# Side-chain swaps in an antibody Fv against the RQC P-site tRNA stabilizing factor

Target, the RQC P-site tRNA stabilizing factor from Bacillota: MRLDKFLKVSRVIKRRTVANEAADGGRVSINGKVVKPSYEVKVGDVVEIKFGDKISKFEIIQIPKVQGKDIGEYIKIL

Starting Fv, numbered sequentially along each chain: VH: DVKLQESGGGLVQPGGSLKLSCAASGFTFSSYEMSWVRQTPEKRLEWVAYIGSSGSSTYYPDTVKGRFTISRDNAKNTLYLQMNSLKEDTAMYYCARVDMLLLFSLGFDVWGAGTTVTVSS VL: DIQMTQSPSSLSASLGGKVTITCKASQDIINDVAWYQHKPGKGPRLLIHYASRLEPGIPSRFSGSGSGRDYSFSISNLEPEDIATYYCLQDYDDFTFGGGTKLEIK

In silico complex, binder last:
Amino acid sequence: MRLDKFLKVSRVIKRRTVANEAADGGRVSINGKVVKPSYEVKVGDVVEIKFGDKISKFEIIQIPKVQGKDIGEYIKIL
Amino acid sequence: DVKLQESGGGLVQPGGSLKLSCAASGFTFSSYEMSWVRQTPEKRLEWVAYIGSSGSSTYYPDTVKGRFTISRDNAKNTLYLQMNSLKEDTAMYYCARVDMLLLFSLGFDVWGAGTTVTVSS
Amino acid sequence: DIQMTQSPSSLSASLGGKVTITCKASQDIINDVAWYQHKPGKGPRLLIHYASRLEPGIPSRFSGSGSGRDYSFSISNLEPEDIATYYCLQDYDDFTFGGGTKLEIK
């Protein structure tokens, strides 16, 4: 699953175009490396998102098959 | 200190146009998503526009879609709201900063004091 | 479109007392609720996000709770500066505010 789609489906970023914009603007890192919106996410990836002056960090624990589930099922906040 | 300051409110005729501005200071403006929220004379709060940090993503409720345009100039640390075809739009208009307060939980964490728009019939 | 039904529309309470305000969503919003305080001449102030998380600098006499569609906000040990209008906000899908609750201290 693409990073921008994962962020939308997991509800970390509620709109896919905003998730794409964030990743394309260098605000998203996977395992310490800035990634493009098309990056293929996998279980165990450690994601950092720069949101304003903050960095939010989480681990991907499950990749959703469909949108609209409990957010806590897909990520572990670090 | 983080500050938002709206300007450009005033009296306008029905069907008219008005452009609001919001000057941002004390934070990295280009790193934040931004919004406009209005308070009606009945004291209801209504979200009216949302813009991504680069300005390429914009969203509106149906009540203003096609009439209002949110934009930003990150070089000038300024947010804009172009309002056209004004009708039942009399309100106090607030500029608001959007932040991820908890992962997947958004909030309008910083607001200006507002600017008044009056649409007189 | 997600509706937020806020109750009551107004209330009056004594200093040192406790008040509770409720918001009911038209669907499950999975704790995507924030609570705001609004005083005339100022912008709204964020008090609580994610149903129960206090913002930094907000006194612990403010609290939030709930789940699913049913959310509550309480102020204990009421102080004169708590005179304001209070709003819930859902941010699950777009943004919808509750109708507001005007709090007066008698």

All structures and binding outcomes here are computed predictions, and none is measured in an assay.

## Light-chain Y92E

With Y92E, the predicted hold on the target is essentially unchanged. In CDR-L3, Tyr92 lies against the target's Arg11, whereas glutamate forms a salt bridge with it. Charge pairing seems a fair exchange for ring packing, and the starting design remains the template for the next swap.

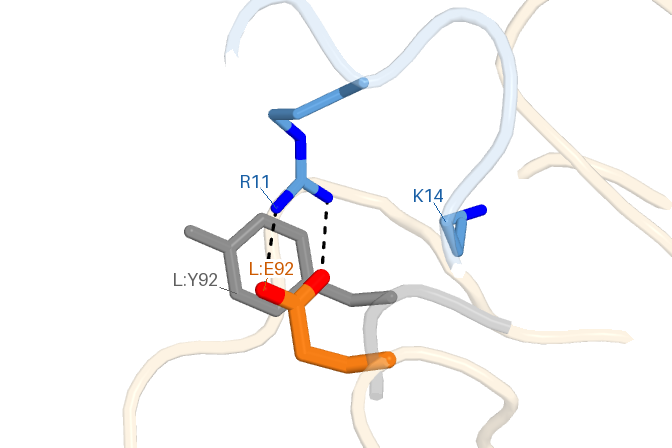
Light-chain Y92E beside target Arg11 and Lys14, with the old side chain gray, the new one orange and target residues blue. In every panel, a dashed line is a polar contact in that particular model; a bond that most other predictions lack is treated as absent in the text.

## Heavy-chain S57E

Once S57E is introduced, the modelled interaction weakens. The backbone of Ser57, in CDR-H2, hydrogen-bonds to Glu21 on a target helix. The variant cannot be placed reliably, so repulsion between the glutamates is only a plausible explanation. Serine stays.

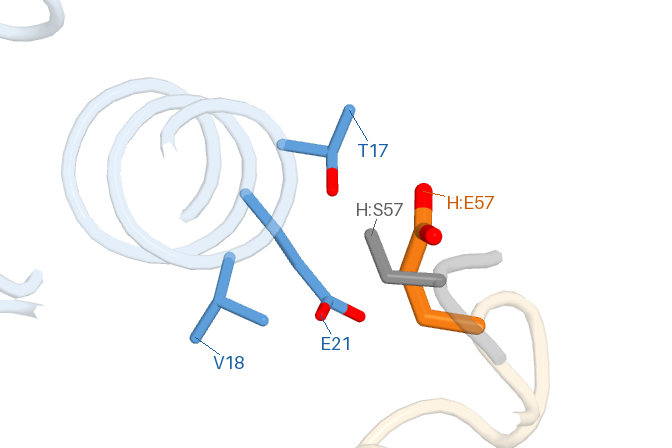
Heavy-chain S57E with target Thr17, Val18 and Glu21.

## Heavy-chain S54K

If S54K is introduced, binding is expected to stay about the same. Ser54 of CDR-H2 meets the target's Glu21 through backbone and side-chain hydrogen bonds. Lysine keeps the backbone bond but trades the other for a salt bridge to target Asp24. The changes may cancel, and the template stands.

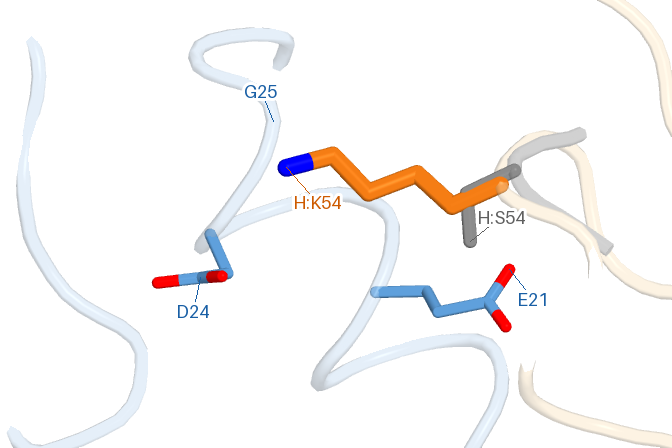
Heavy-chain S54K with target Glu21, Asp24 and Gly25.

## Heavy-chain M100F

The predicted consequence of M100F is strengthened binding. In CDR-H3, Met100 rests on the target's Val12 and Phe51, while phenylalanine contacts Ile13 and Phe51. The backbone of heavy-chain Gly55 also gains a hydrogen bond to target Glu21. A rigid ring probably fits this hydrophobic patch better than a flexible chain. This variant becomes the template.

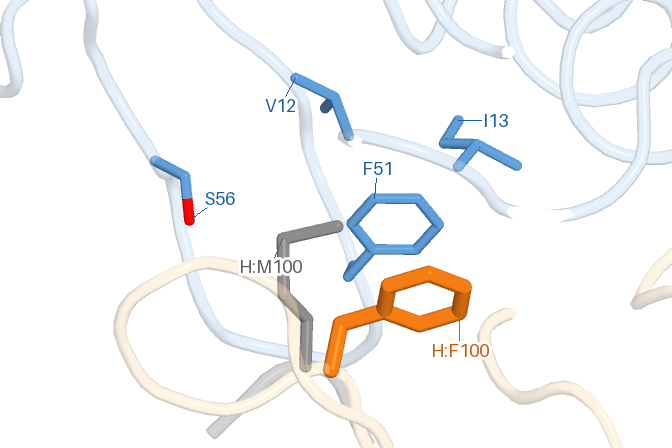
Heavy-chain M100F with target Val12, Ile13, Phe51 and Ser56.

## Heavy-chain F104L

With F104L, the modelled hold loosens. Phe104 of CDR-H3 nestles among the target's Val12, Ser56, Phe58, Ile71 and Ile75. Leucine makes no lasting contact, and backbone hydrogen bonds to target Glu21 and Arg11 disappear elsewhere. It is presumably too small to span the site, and phenylalanine is retained.

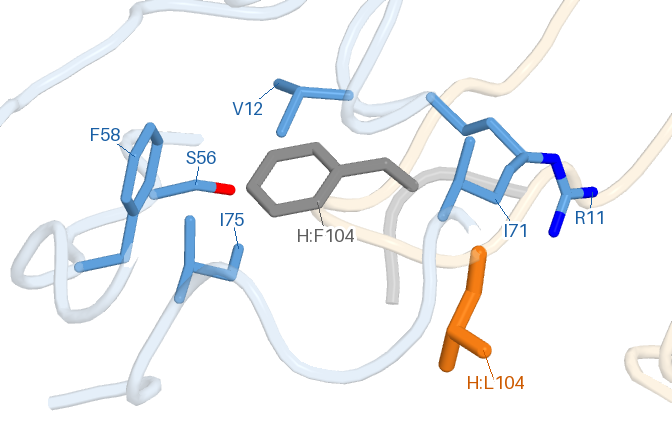
Heavy-chain F104L with target Val12, Ser56, Phe58, Ile71 and Ile75.

## Light-chain Y92G

Once Y92G is introduced, the predicted interaction weakens sharply. In this template, Tyr92 both leans on the target's Arg11 and bonds to it through the backbone. The glycine variant has no dependable placement. Since glutamate was tolerated earlier, the position may simply need a side chain that engages the arginine. Tyrosine stays.

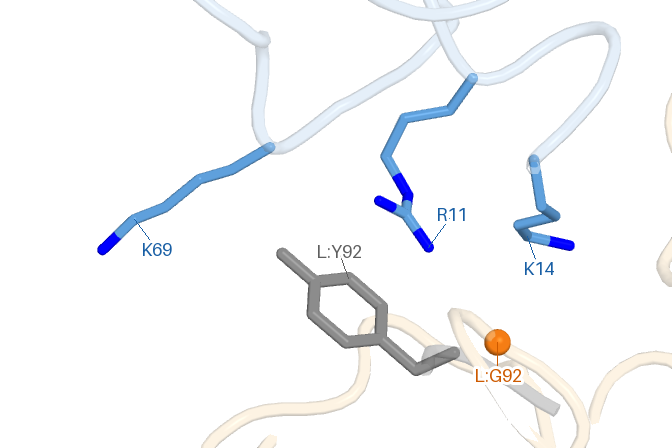
Light-chain Y92G laid onto the template's pose, with target Arg11, Lys14 and Lys69.

## Heavy-chain G52I

If G52I is introduced, binding is expected to weaken. Gly52 of CDR-H2 only grazes the target's Glu21. Isoleucine presses against it, and CDR-H3 gains contacts, but heavy-chain Gly55 and Ser56 lose their backbone bonds to Glu21, and heavy-chain Glu33 loses its salt bridge to target Arg27. The branched side chain likely crowds this polar network, and the swap is dropped.

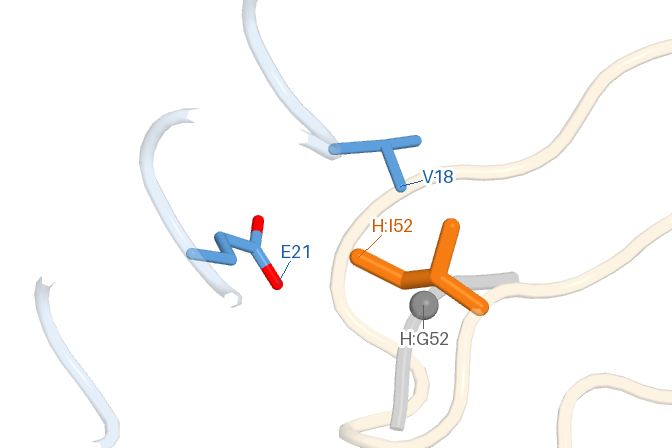
Heavy-chain G52I with target Val18 and Glu21.

## Heavy-chain Y59Q

The predicted consequence of Y59Q is greatly weakened binding. Tyr59 of CDR-H2 lies along the target's Arg15 and hydrogen-bonds to its Thr17. Glutamine can form hydrogen bonds but offers no ring, which may be the deficit, although the variant's position is too uncertain to tell. The template keeps tyrosine.

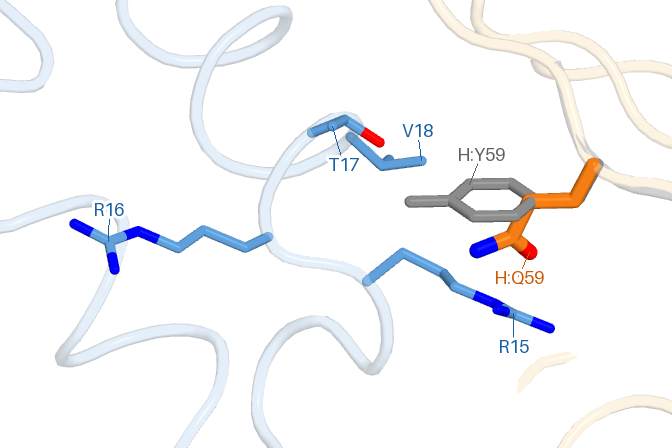
Heavy-chain Y59Q laid onto the template's pose, with target Arg15, Arg16, Thr17 and Val18.

## Heavy-chain F104Y

With F104Y, the computed hold loosens. Tyrosine fails to settle into the largely hydrophobic site that Phe104 occupies, although heavy-chain Leu102 and Leu103 pick up contacts nearby. Its hydroxyl is probably awkward to bury. Together with the leucine variant, this suggests a site selective for both size and nonpolar character. Phe104 remains.

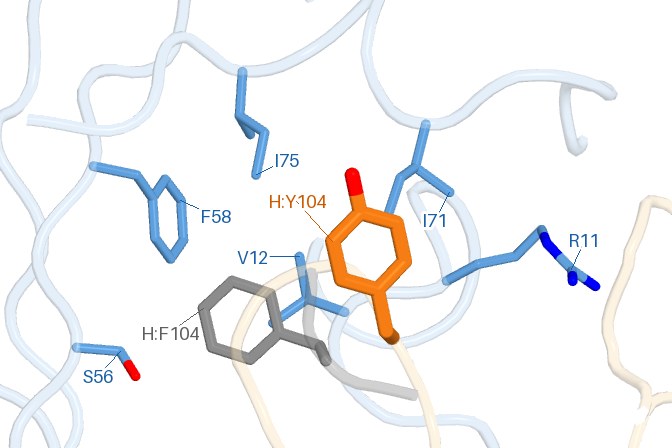
Heavy-chain F104Y with target Val12, Ser56, Phe58, Ile71 and Ile75.

## Heavy-chain S54N

Once S54N is introduced, the modelled interaction persists much as before. Asparagine reproduces serine's packing and hydrogen bonds with the target's Glu21. As with lysine, the backbone bond survives, so it may matter more than which polar side chain is present. The template is unchanged.

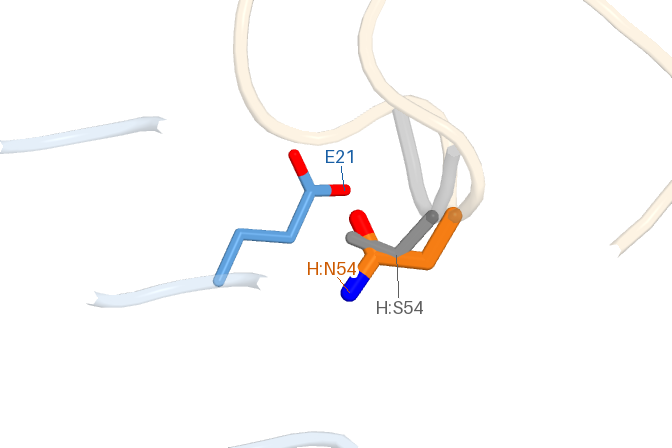
Heavy-chain S54N with target Glu21.

## Heavy-chain D99Q

If D99Q is introduced, binding is expected to improve. Asp99 of CDR-H3 forms a salt bridge with the target's Lys54, whereas glutamine merely brushes Lys54 and Phe51. The contacts do not explain the gain, though a neutral amide may be cheaper to shield from water than a carboxylate. The template is now heavy-chain D99Q/M100F.

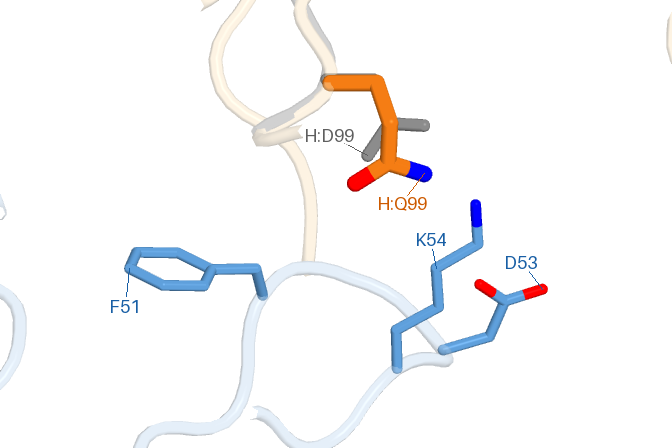
Heavy-chain D99Q with target Phe51, Asp53 and Lys54.

## Heavy-chain Q99P

The predicted consequence of Q99P is a steep loss of binding. Gln99 has little direct contact to lose, yet the proline variant finds no convincing arrangement on the target. Proline restricts the backbone and lacks an amide hydrogen, so it may distort CDR-H3. Glutamine is kept.

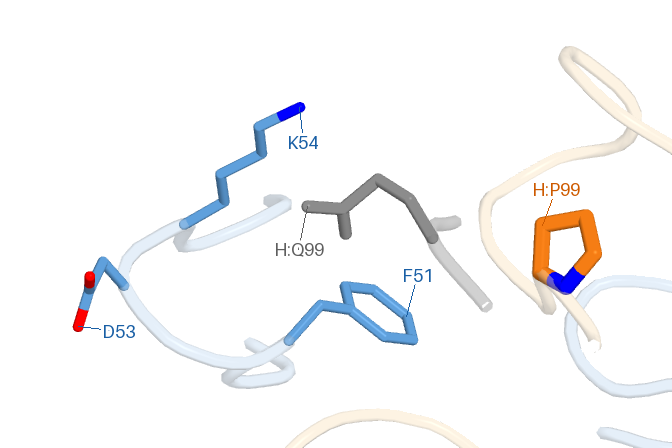
Heavy-chain Q99P with target Phe51, Asp53 and Lys54.

## Heavy-chain L103F

With L103F, the modelled hold tightens. Leu103 of CDR-H3 touches Ile77 on a target strand. Phenylalanine keeps that contact and reaches the target's helical Ile71, while neighbouring Phe104 lets go of Ile77. The broader ring seems to bridge the isoleucines, and the swap joins the template.

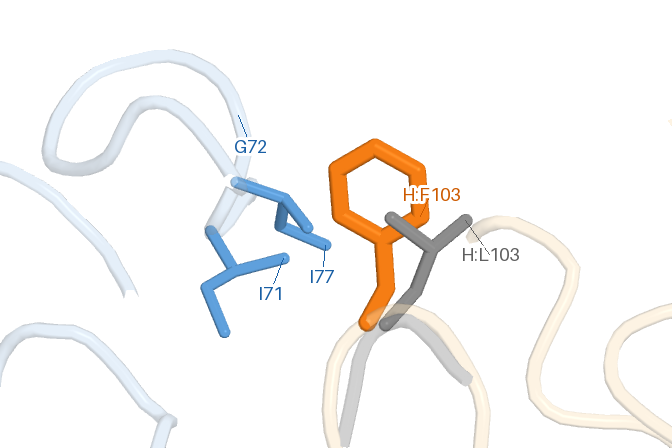
Heavy-chain L103F with target Ile71, Gly72 and Ile77.

## Heavy-chain Q99M

Once Q99M is introduced, the predicted interaction weakens markedly. Methionine lies against the target's Lys54 more fully than glutamine does, but light-chain Ile30 and Tyr92 lose their contacts with target Asp70 and Lys69, respectively. A nonpolar side chain here may shift how the Fv sits. The template retains Gln99.

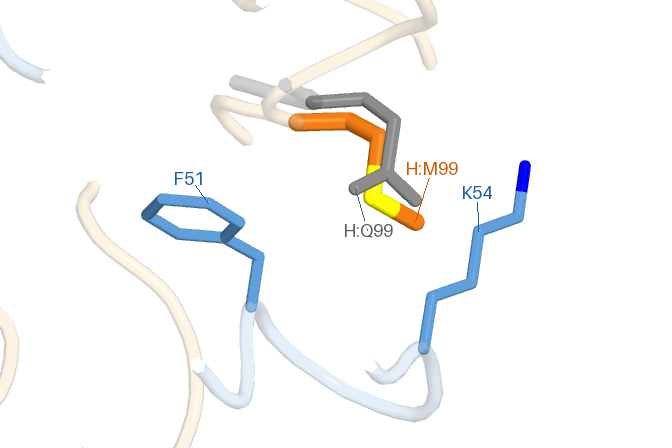
Heavy-chain Q99M with target Phe51 and Lys54.

## Light-chain D32Y

If D32Y is introduced, binding is expected to weaken severely. Asp32 of CDR-L1 forms a salt bridge with Lys14, in a basic loop of the target. Tyrosine removes the charge and adds bulk. Either could be responsible, since the variant's placement is unresolved. Aspartate stays.

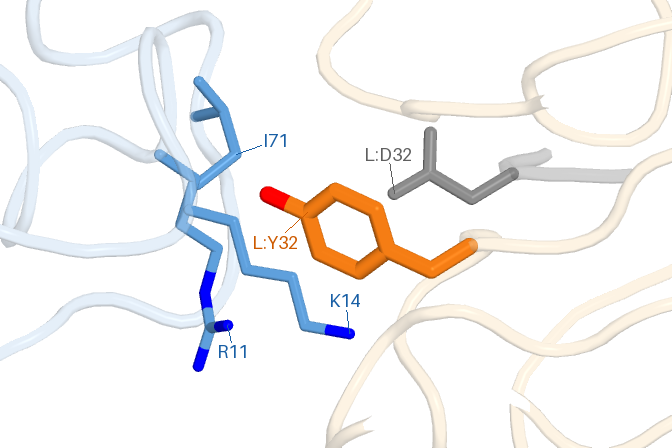
Light-chain D32Y with target Arg11, Lys14 and Ile71.

## Heavy-chain F103M

The predicted consequence of F103M is much weaker binding. Methionine touches the target's Ile71 and Ile77 just as phenylalanine does, so these contacts cannot explain the drop. Elsewhere, some contacts form, while heavy-chain Ser57 releases target Thr17 and heavy-chain Phe104 leaves target Phe51. The rigid ring may help seat the whole interface, and it is retained.

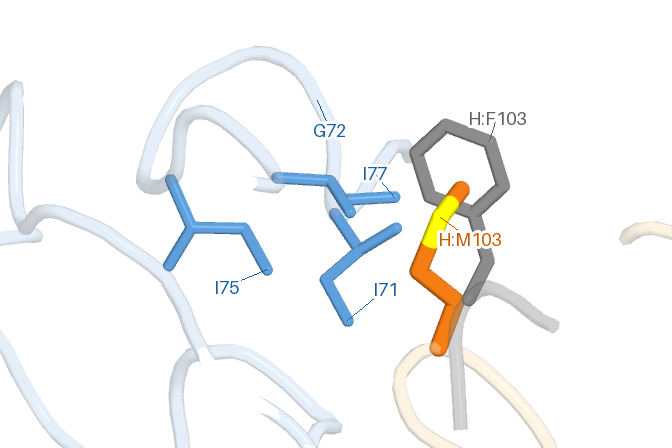
Heavy-chain F103M with target Ile71, Gly72, Ile75 and Ile77.

## The resulting design

The best design overall carries heavy-chain D99Q/M100F/L103F, all in CDR-H3. It is predicted to bind far better than the starting Fv, and its interface is modelled with confidence.

Final sequence: VH: DVKLQESGGGLVQPGGSLKLSCAASGFTFSSYEMSWVRQTPEKRLEWVAYIGSSGSSTYYPDTVKGRFTISRDNAKNTLYLQMNSLKEDTAMYYCARVQFLLFFSLGFDVWGAGTTVTVSS VL: DIQMTQSPSSLSASLGGKVTITCKASQDIINDVAWYQHKPGKGPRLLIHYASRLEPGIPSRFSGSGSGRDYSFSISNLEPEDIATYYCLQDYDDFTFGGGTKLEIK

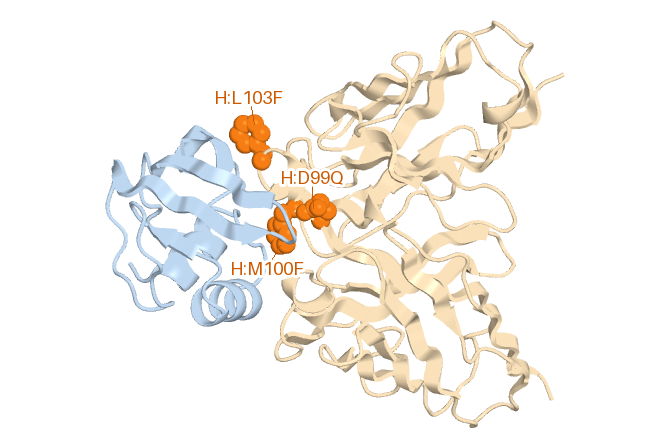
The final complex, with the target pale blue, the binder pale orange and side chains that differ from the start as orange spheres.

## What the target wants from a binder

The predictions favor phenylalanine at heavy-chain positions 100, 103 and 104, covering the target's hydrophobic surface of Val12, Phe51, Phe58, Ile71, Ile75 and Ile77. Every alternative tried there fares worse. At heavy-chain 99, they prefer neutral, polar glutamine to aspartate, and strongly disfavor methionine and proline.

Around the target's Glu21, they favor a compact CDR-H2 whose residues 54 to 57 supply hydrogen bonds. Heavy-chain 54 accepts serine, asparagine or lysine, but bulk at 52 and negative charge at 57 are best avoided. Heavy-chain 59 does much better with tyrosine than glutamine against target Arg15 and Thr17.

The target's basic loop is met by acidic light-chain residues: Asp32 and Asp91 pair with Lys14, and Asp94 with Arg15. Only Asp32 is probed here, and tyrosine is a poor substitute. Light-chain 92 appears to need a side chain that engages target Arg11, as tyrosine and glutamate do and glycine cannot. Throughout, the predictions favor a close fit that preserves the surrounding interface over a new salt bridge or local contact for its own sake.